A helical minibinder against peptidoglycan-associated lipoprotein

The binding site on peptidoglycan-associated lipoprotein posed a problem of mixed chemistry. Its largely helical surface interleaved nonpolar side chains with acids and bases, so a partner had to cover the former without stranding the latter away from water. The binder was an 83-residue miniprotein that laid two helices against this surface.

Target sequence: MTPKILTASVVLASLALAGCAGKPKELPPQPEAATTTRTPPPPPTPAPAGPVPGSQADFLASVISDTIHFELDKYNVDTESQGILQSQAQWLAKYPGKKITIEGHCDERGTREYNLALGERRANAAKTYLVGLGVDASRINTVSYGKERPIALGSDEASWAKNRRAVTITVE

Starting binder sequence: RRREEERREELKRERQEDKILEKYEKQARRLDKKFERKFERVRRRGGKNTRKEIERLYIIYDQKQQEVFEKFERELREQRRRR

Predicted starting complex, target first:
């Protein structure tokens, strides 16, 4: 059985996030005549500075976090999460053509269907907050993974708190 | 044979619960789209009260989403009792 929320995982099409900034190599010619003044070789090309603008790496370096967290069975955007989403909205305003996917996640407790619905609530709470900050809704896709994609595997409060989250992923 | 029958019953149960989930998803997304339009309208209008109006709309949106989610929880609970 595949929930329709999981089929929105077309996010796979956005896996190619590698922003490699290649530079052409300089190939200075060898002078043939010793008596003729040659143009000096051009200065070395400076190394690339930092992440590619608008890339996932740039997003992660620019925002407070790509992730907000929730208390058990809750989907409200608390004050800390509001600050995080504000930093994400600022980045999105800087790159108005960029789209994002927000993934909703839960800890292991509860049924699969409940957690799929709760994850969707969490992802959409984050989306709606960003829309209220001025991000066009068409730039934001949501998907819920329920409890199926934990980032911490323990059965304790520390692990569960890490799993109760919404994660923003840039789409290339 | 017993494993096959258990698997068949689990699949039937999952299909029924998927229908309940799909109904919830449709209702929740309709509400999302309704409020996205309301947010956009408030922002286009502008003015010094824009932030307050958006905060008020967010509270209403959250209340309505809570109602849809609670209905989903009740339906899922009722389906599981019919075992």
């Amino acid at each position: 059985m595949t929930p329709k929320i999981l089929t929105a995982s077309v996010v796979l099409a956005s896996l190619a996030l590698a922003g490699c900034a290649g530079k052409p190599k300089e190939l200075p010619p060898q002078p043939e005549a010793a008596t003729t003044t040659r143009t000096p070789p051009p200065p070395p090309t400076p190394a690339p500075a930092g992440p590619v603008p608008g890339s996932q790496a740039d997003f992660l370096a620019s925002v407070i976090s790509d992730t907000i967290h929730f208390e058990l069975d809750k989907y409200n955007v608390d004050t800390e999460s509001q600050g995080i989403l504000q930093s994400q909205a600022q980045w999105l305003a800087k790159y108005p053509g960029k789209k994002i996917t927000i993934e909703g996640h839960c800890d292991e407790r509860g049924t699969r269907e409940y957690n799929l619905a709760l994850g969707e609530r969490r992802a959409n709470a984050a989306k709606t907050y960003l829309v209220g900050l001025g991000v066009d809704a068409s730039r934001i896709n949501t998907v819920s993974y329920g409890k199926e994609r934990p980032i911490a595997l323990g059965s304790d409060e520390a692990s569960w708190a890490k799993n109760r989250r919404a994660v923003t992923i840039t789409v290339e | 044979r017993r494993r096959e029958e258990e698997r068949r019953e689990e699949l039937k149960r999952e299909r029924q619960e998927d229908k309940i989930l799909e109904k919830y998803e449709k209702q929740a997304r309709r509400l999302d789209k309704k409020f996205e339009r309301k947010f956009e309208r408030v922002r286009r209008r502008g003015g010094k009260n824009t932030r307050k109006e958006i905060e008020r709309l967010y509270i209403i949106y959250d209340q309505k989403q809570q109602e849809v989610f609670e209905k989903f929880e009740r339906e899922l609970r009722e389906q599981r009792r019919r075992r």

The structures and binding effects described here came from computational prediction and are at best informed estimates, since nothing was measured.

In the starting model, the binder's first helix ran from the target's E113, past A117 and N124, to V131 and G132. Its second helix returned alongside, meeting the target's T128, R121 and Y114. Each step made one edit to the running best, which at the outset was the starting design.

Step 1. For the Y24F variant, the predicted verdict was a severely impaired binder. Y24, in the binder's first helix, had rested against the target's A117 and R121. Phenylalanine kept the ring and removed only the hydroxyl, yet the variant could not be placed on the target with confidence. The starting model showed no hydrogen bond from Y24 to the target, so its contacts did not fully explain the loss, although a polar ring tip may be better suited to the neighbourhood of a charged arginine. The tyrosine was retained.

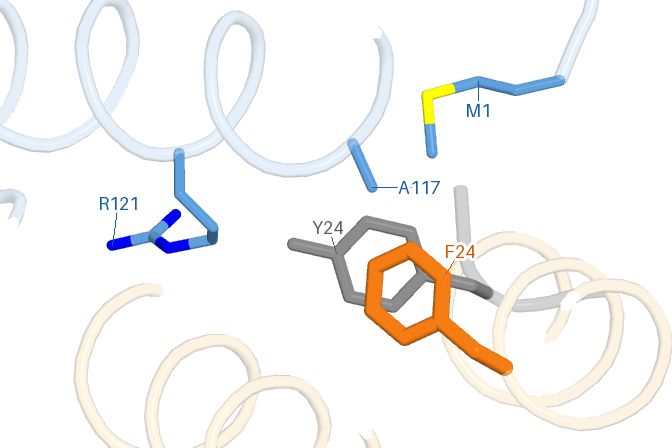
The Y24F edit with the target's M1, A117 and R121; in the close-ups, the old side chain is gray, the new one orange and the target's residues blue. Throughout, dashed lines are the polar contacts of just the one model drawn; the discussion ignores those that don't recur across predictions.

Step 2. Carrying E14I, the binder was predicted to engage the target about as well as the running best. E14, early in the first helix, had made no consistent contact with the target. The isoleucine only grazed the target's E113, and the binder's Y24 lost its contact with R121. A nonpolar side chain at this fringe position apparently found little to bury, and the edit was not carried forward.

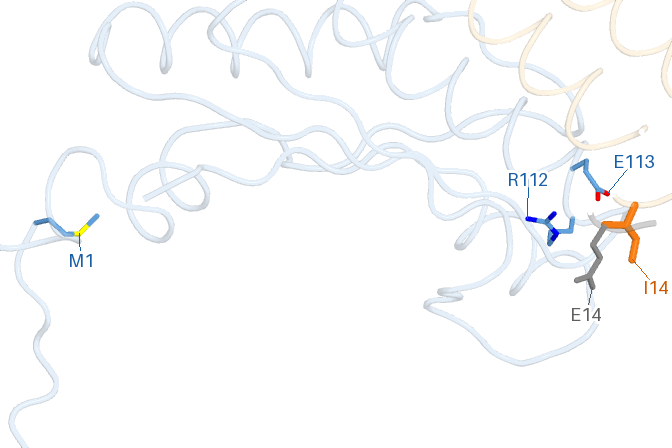
The E14I edit, shown with the target's M1, R112 and E113.

Step 3. With F69L, the computed affinity fell far below that of the running best. F69 projected from the second helix into a patch formed by the target's Y114, A117, L118 and R121. With leucine there, no reliable bound arrangement emerged. Leucine is also hydrophobic, but it is smaller and lacks a flat aromatic face, so it probably could not cover the same patch. F69 stayed.

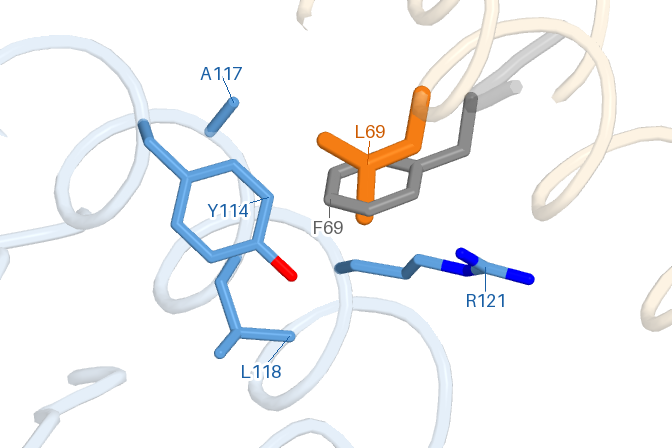
The F69L edit among the target's Y114, A117, L118 and R121.

Step 4. In the prediction, D32H appeared to compromise binding severely. D32, in the first helix, had lain against the target's N124, and the histidine variant had no well-defined position on the target. The edit replaced a compact carboxylate with a larger, mostly neutral ring on a stretch of target that also bore the basic R121 and K127. Either the added bulk or the lost charge could have been responsible. The aspartate was kept.

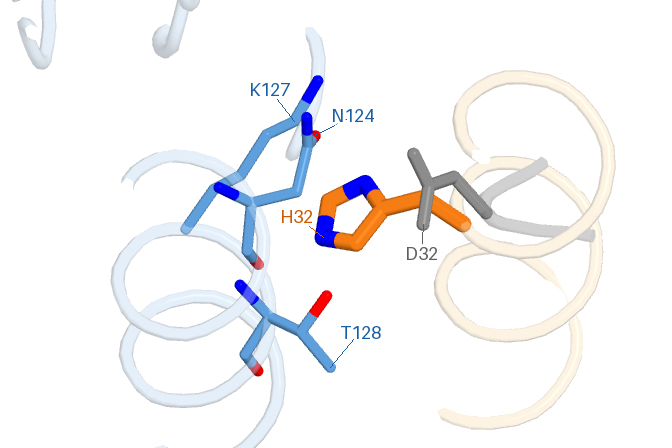
The D32H variant laid onto the earlier design's pose, with the target's N124, K127 and T128.

Step 5. The D62P variant was judged, by computation, an impaired binder. D62, in the second helix, had only brushed Y75 in a target loop, but with proline the placement of the whole binder became uncertain. Proline lacks a backbone amide hydrogen and tends to kink a helix, which might have disturbed the binder's neighbouring Y61 and Q65. The edit also removed a carboxylate, however, and this step could not separate the two effects. It was discarded.

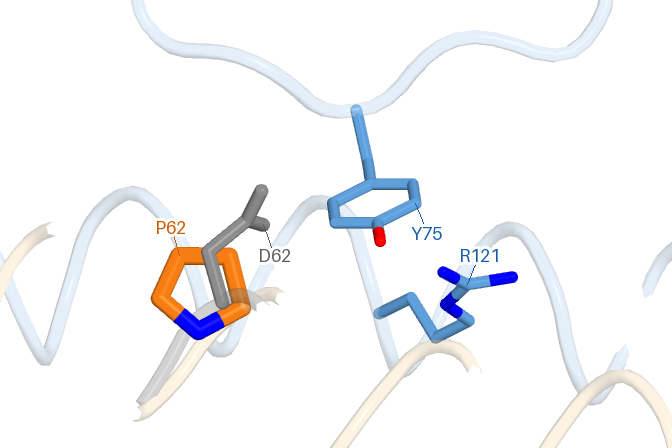
The D62P edit, shown with the target's Y75 and R121.

Step 6. Bearing Q66N, the binder formed a weaker predicted interaction than the running best. Q66, in the second helix, had made only glancing contact with the target's Y75. The shorter asparagine settled against Y75 and formed a hydrogen bond to the target's R121, while the binder's Y24 lost contact with that same arginine. The local gains therefore did not explain the result. They may have been outweighed by a rearrangement around R121, or by asparagine's poorer fit to a helical backbone. Glutamine remained.

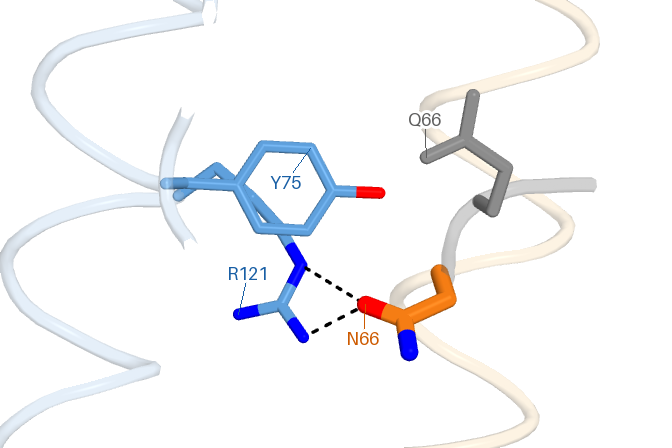
The Q66N edit beside the target's Y75 and R121.

Step 7. For E17V, the expected affinity showed no real departure from the running best. E17, in the first helix, had lain against the target's E113, bringing two negative charges close together. Valine kept the contact and removed that pairing, but the binder shifted on the target and its Y24 again parted from R121. Any electrostatic relief may have been offset by the shift, or the repulsion may have been mild to begin with. The edit was not adopted.

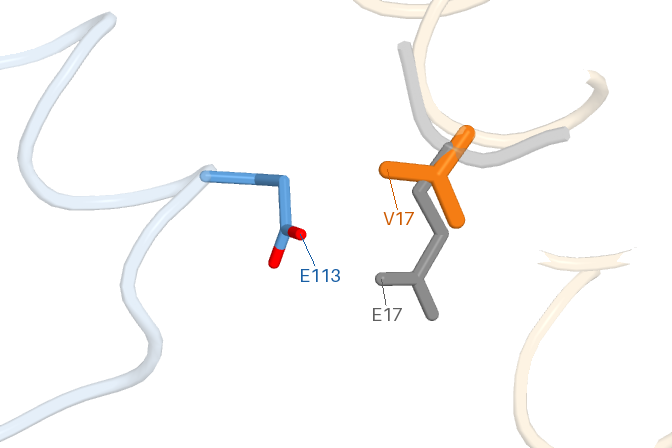
The E17V edit next to the target's E113.

Step 8. According to the model, D62S appeared to weaken binding. As with proline, the aspartate's light touch on the target's Y75 gave way to a complex of uncertain geometry. Serine does not kink a backbone as proline does, so a kink could not account for both results. Both edits removed a negative charge and introduced a residue that is not a strong helix former, and either change might have mattered. The sparse contacts of D62 did not settle the question, and it was left in place.

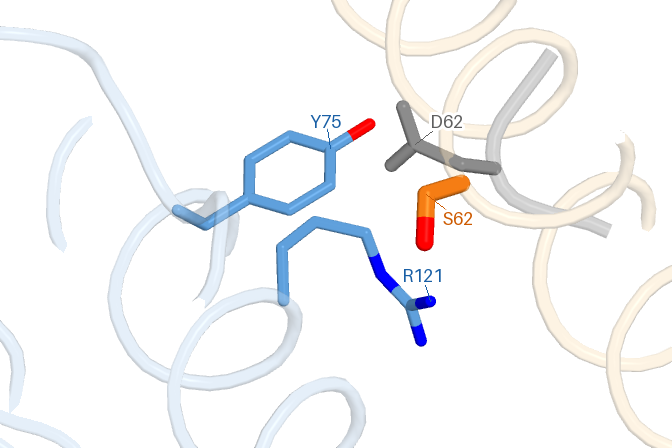
The D62S edit, shown with the target's Y75 and R121.

Step 9. The E36D variant emerged from the prediction as a greatly impaired binder. E36, in the first helix, had formed a salt bridge with the target's K127 and leaned against A137. Aspartate preserved the charge but was shorter by one methylene, and no dependable model of the complex was obtained. Charge alone evidently did not suffice, and the shorter side chain may have failed to reach the target surface. The edit was dropped.

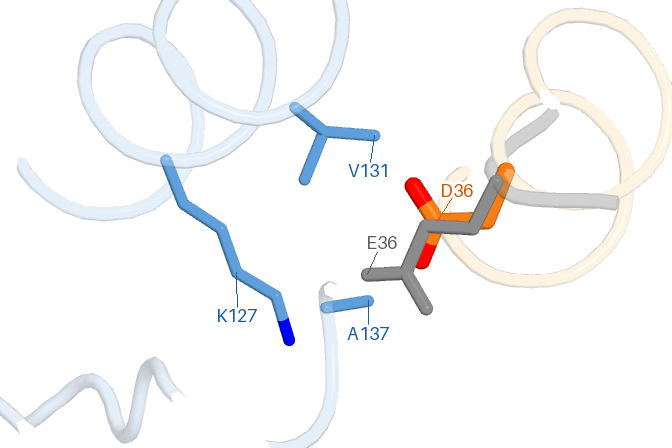
The E36D edit with the target's K127, V131 and A137.

Step 10. Carrying E36F, the binder made a far stronger predicted interaction than the running best. The salt bridge to the target's K127 was gone, and the ring instead lay against K127, T128, V131 and A137. Elsewhere, the binder's L21 gained contact with E113, its F35 met T128, and its Y58 formed a hydrogen bond to the backbone of T128. Contacts from the binder's Y24 to R121, F39 to T128 and R43 to G134 were lost. Read with step 9, this suggested that the position rewarded reach and nonpolar surface more than charge. Valine, alanine, a threonine methyl and the hydrocarbon stem of a lysine can together make a good bed for a ring, whereas an exposed salt bridge must compete with water. The E36F design became the running best.

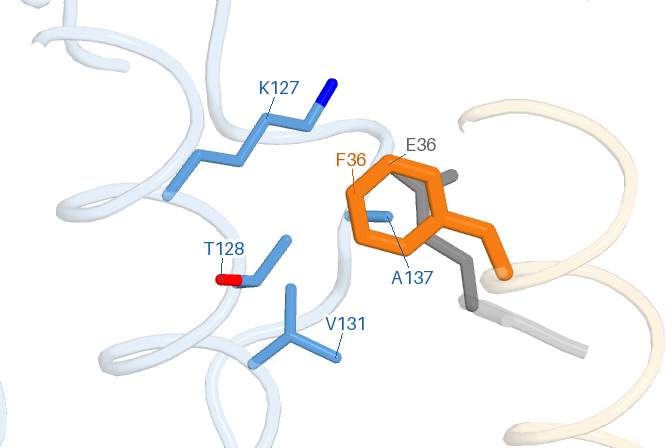
The E36F edit among the target's K127, T128, V131 and A137.

Step 11. With F69Y, the modelled affinity declined steeply from the new running best. The phenylalanine had still occupied the patch of target Y114, A117, L118 and R121, whereas the tyrosine variant found no convincing placement. The added hydroxyl may have crowded the patch or been buried without a hydrogen-bonding partner. Together with step 1, this indicated that phenylalanine and tyrosine were not interchangeable in either direction at the positions tested. F69 was retained.

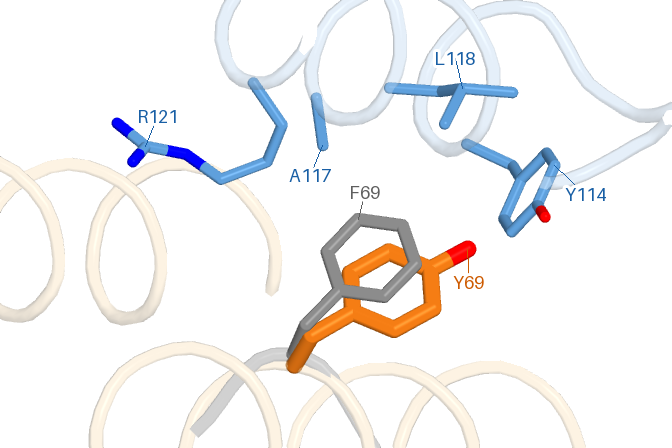
The F69Y variant laid onto the earlier design's pose, with the target's Y114, A117, L118 and R121.

Step 12. By the calculation, R43F appeared to undermine binding heavily. R43, late in the first helix, had lost its contact with the target's G134 in step 10 and had no stable partner on the target. Even so, the phenylalanine variant could not be docked with confidence, a result the contacts did not explain. One possibility was that an exposed hydrophobic ring favoured competing arrangements where a well-hydrated arginine had not. The arginine stayed.

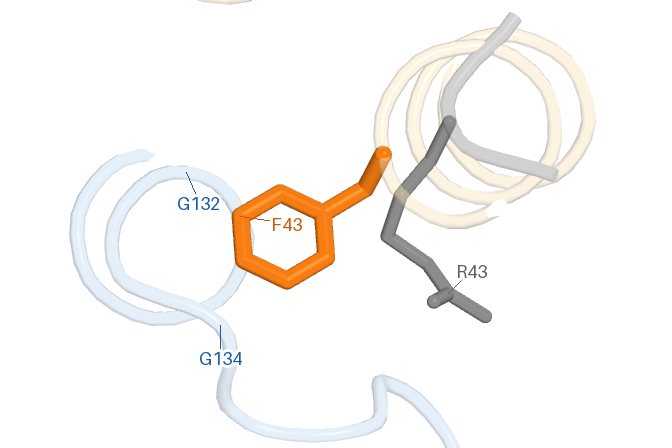
The R43F edit near the target's G132 and G134.

Step 13. The computed verdict on F69V was a much poorer binder. The ring's contacts with the target's Y114, A117, L118 and R121 again gave way to an ill-defined complex. Valine is smaller than leucine, and its branching near the backbone suits a helix poorly. With two smaller aliphatic residues and a hydroxylated ring all faring badly, the patch seemed closely matched to the size, shape and nonpolar character of phenylalanine, which was kept.

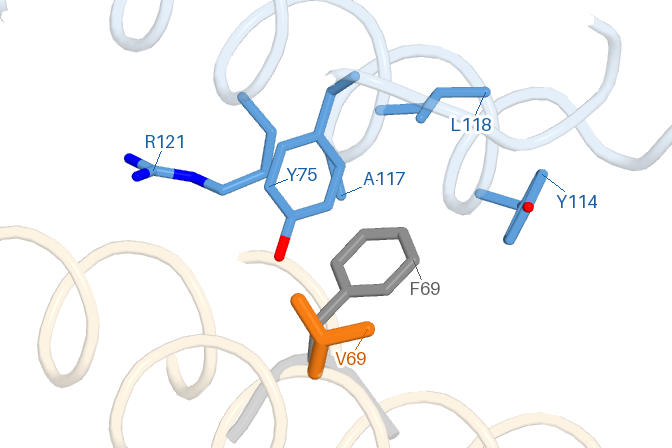
The F69V variant laid onto the earlier design's pose, with the target's Y75, Y114, A117, L118 and R121.

Step 14. With L21Q in place, the binder's predicted interaction was much weaker than that of the running best. L21, in the first helix, had nestled against the target's E113, L116 and A117, and the glutamine variant yielded no trustworthy bound structure. Although comparable in size, glutamine ends in an amide that is costly to remove from water, and the nonpolar side chains of L116 and A117 could presumably offer it nothing in return. Leucine was retained.

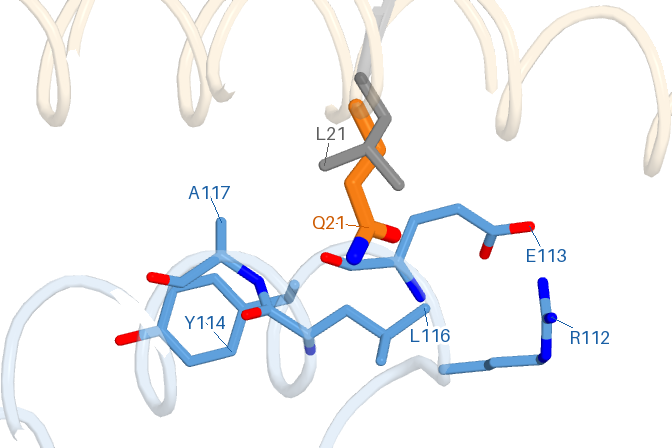
The L21Q variant laid onto the earlier design's pose, with the target's R112, E113, Y114, L116 and A117.

Step 15. For E25R, the predicted affinity improved on the running best. E25, in the first helix, had made no lasting contact with the target. The arginine formed a salt bridge with the target's E120, and the binder's R29, one helical turn away, gained a salt bridge to the same glutamate. Reversing the charge supplied a long, complementary side chain, and may also have freed R29 from pairing with E25 within its own helix. The edit was carried forward.

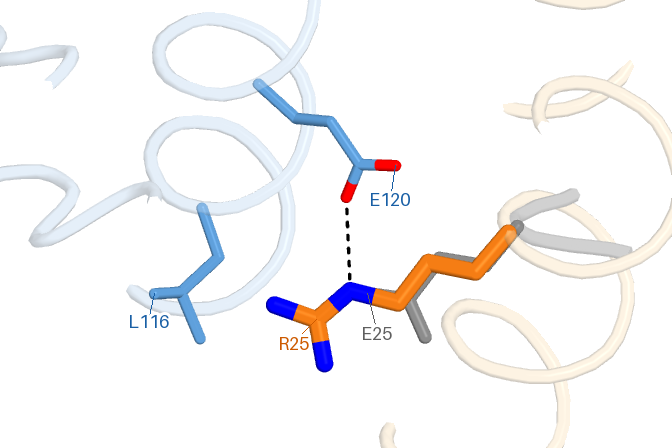
The E25R edit, shown with the target's L116 and E120.

The best design overall carried E36F/E25R. It was predicted to bind far better than the starting design, and its interface was modelled with confidence.

Final binder sequence: RRREEERREELKRERQEDKILEKYRKQARRLDKKFFRKFERVRRRGGKNTRKEIERLYIIYDQKQQEVFEKFERELREQRRRR

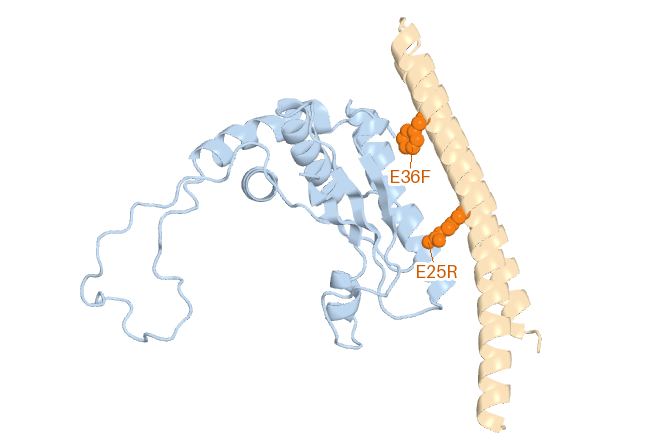
The whole final complex, with the target in pale blue, the binder in pale orange and the side chains that differ from the start as orange spheres.

Taken together, the predictions favoured well-fitted nonpolar side chains at three binder positions: phenylalanine at 69 against the target's Y114, A117, L118 and R121, leucine at 21 against L116 and A117, and phenylalanine at 36 against K127, T128, V131 and A137. The binder's F35, F39, Y58, F72 and L76 extended this coverage, though none was tested by an edit.

Beside these patches, the predictions favoured complementary polar groups. In the final model, the binder's R25 and R29 paired with the target's E120. The target's R121 formed hydrogen bonds with the binder's Y24, Y61 and Q65 and a salt bridge with its D32, contacts consistent with keeping a hydroxyl at 24 and a small acid at 32.

The predictions argued against shrinking or hydroxylating the ring at binder position 69, putting a polar amide at 21, or using a short acid at 36. They also favoured leaving the binder's R43, D62 and Q66 alone despite their slight or absent contacts, and found no benefit in nonpolar replacements at 14 or 17. Added hydrophobic surface was predicted to help only where the target offered a matching patch to bury it against.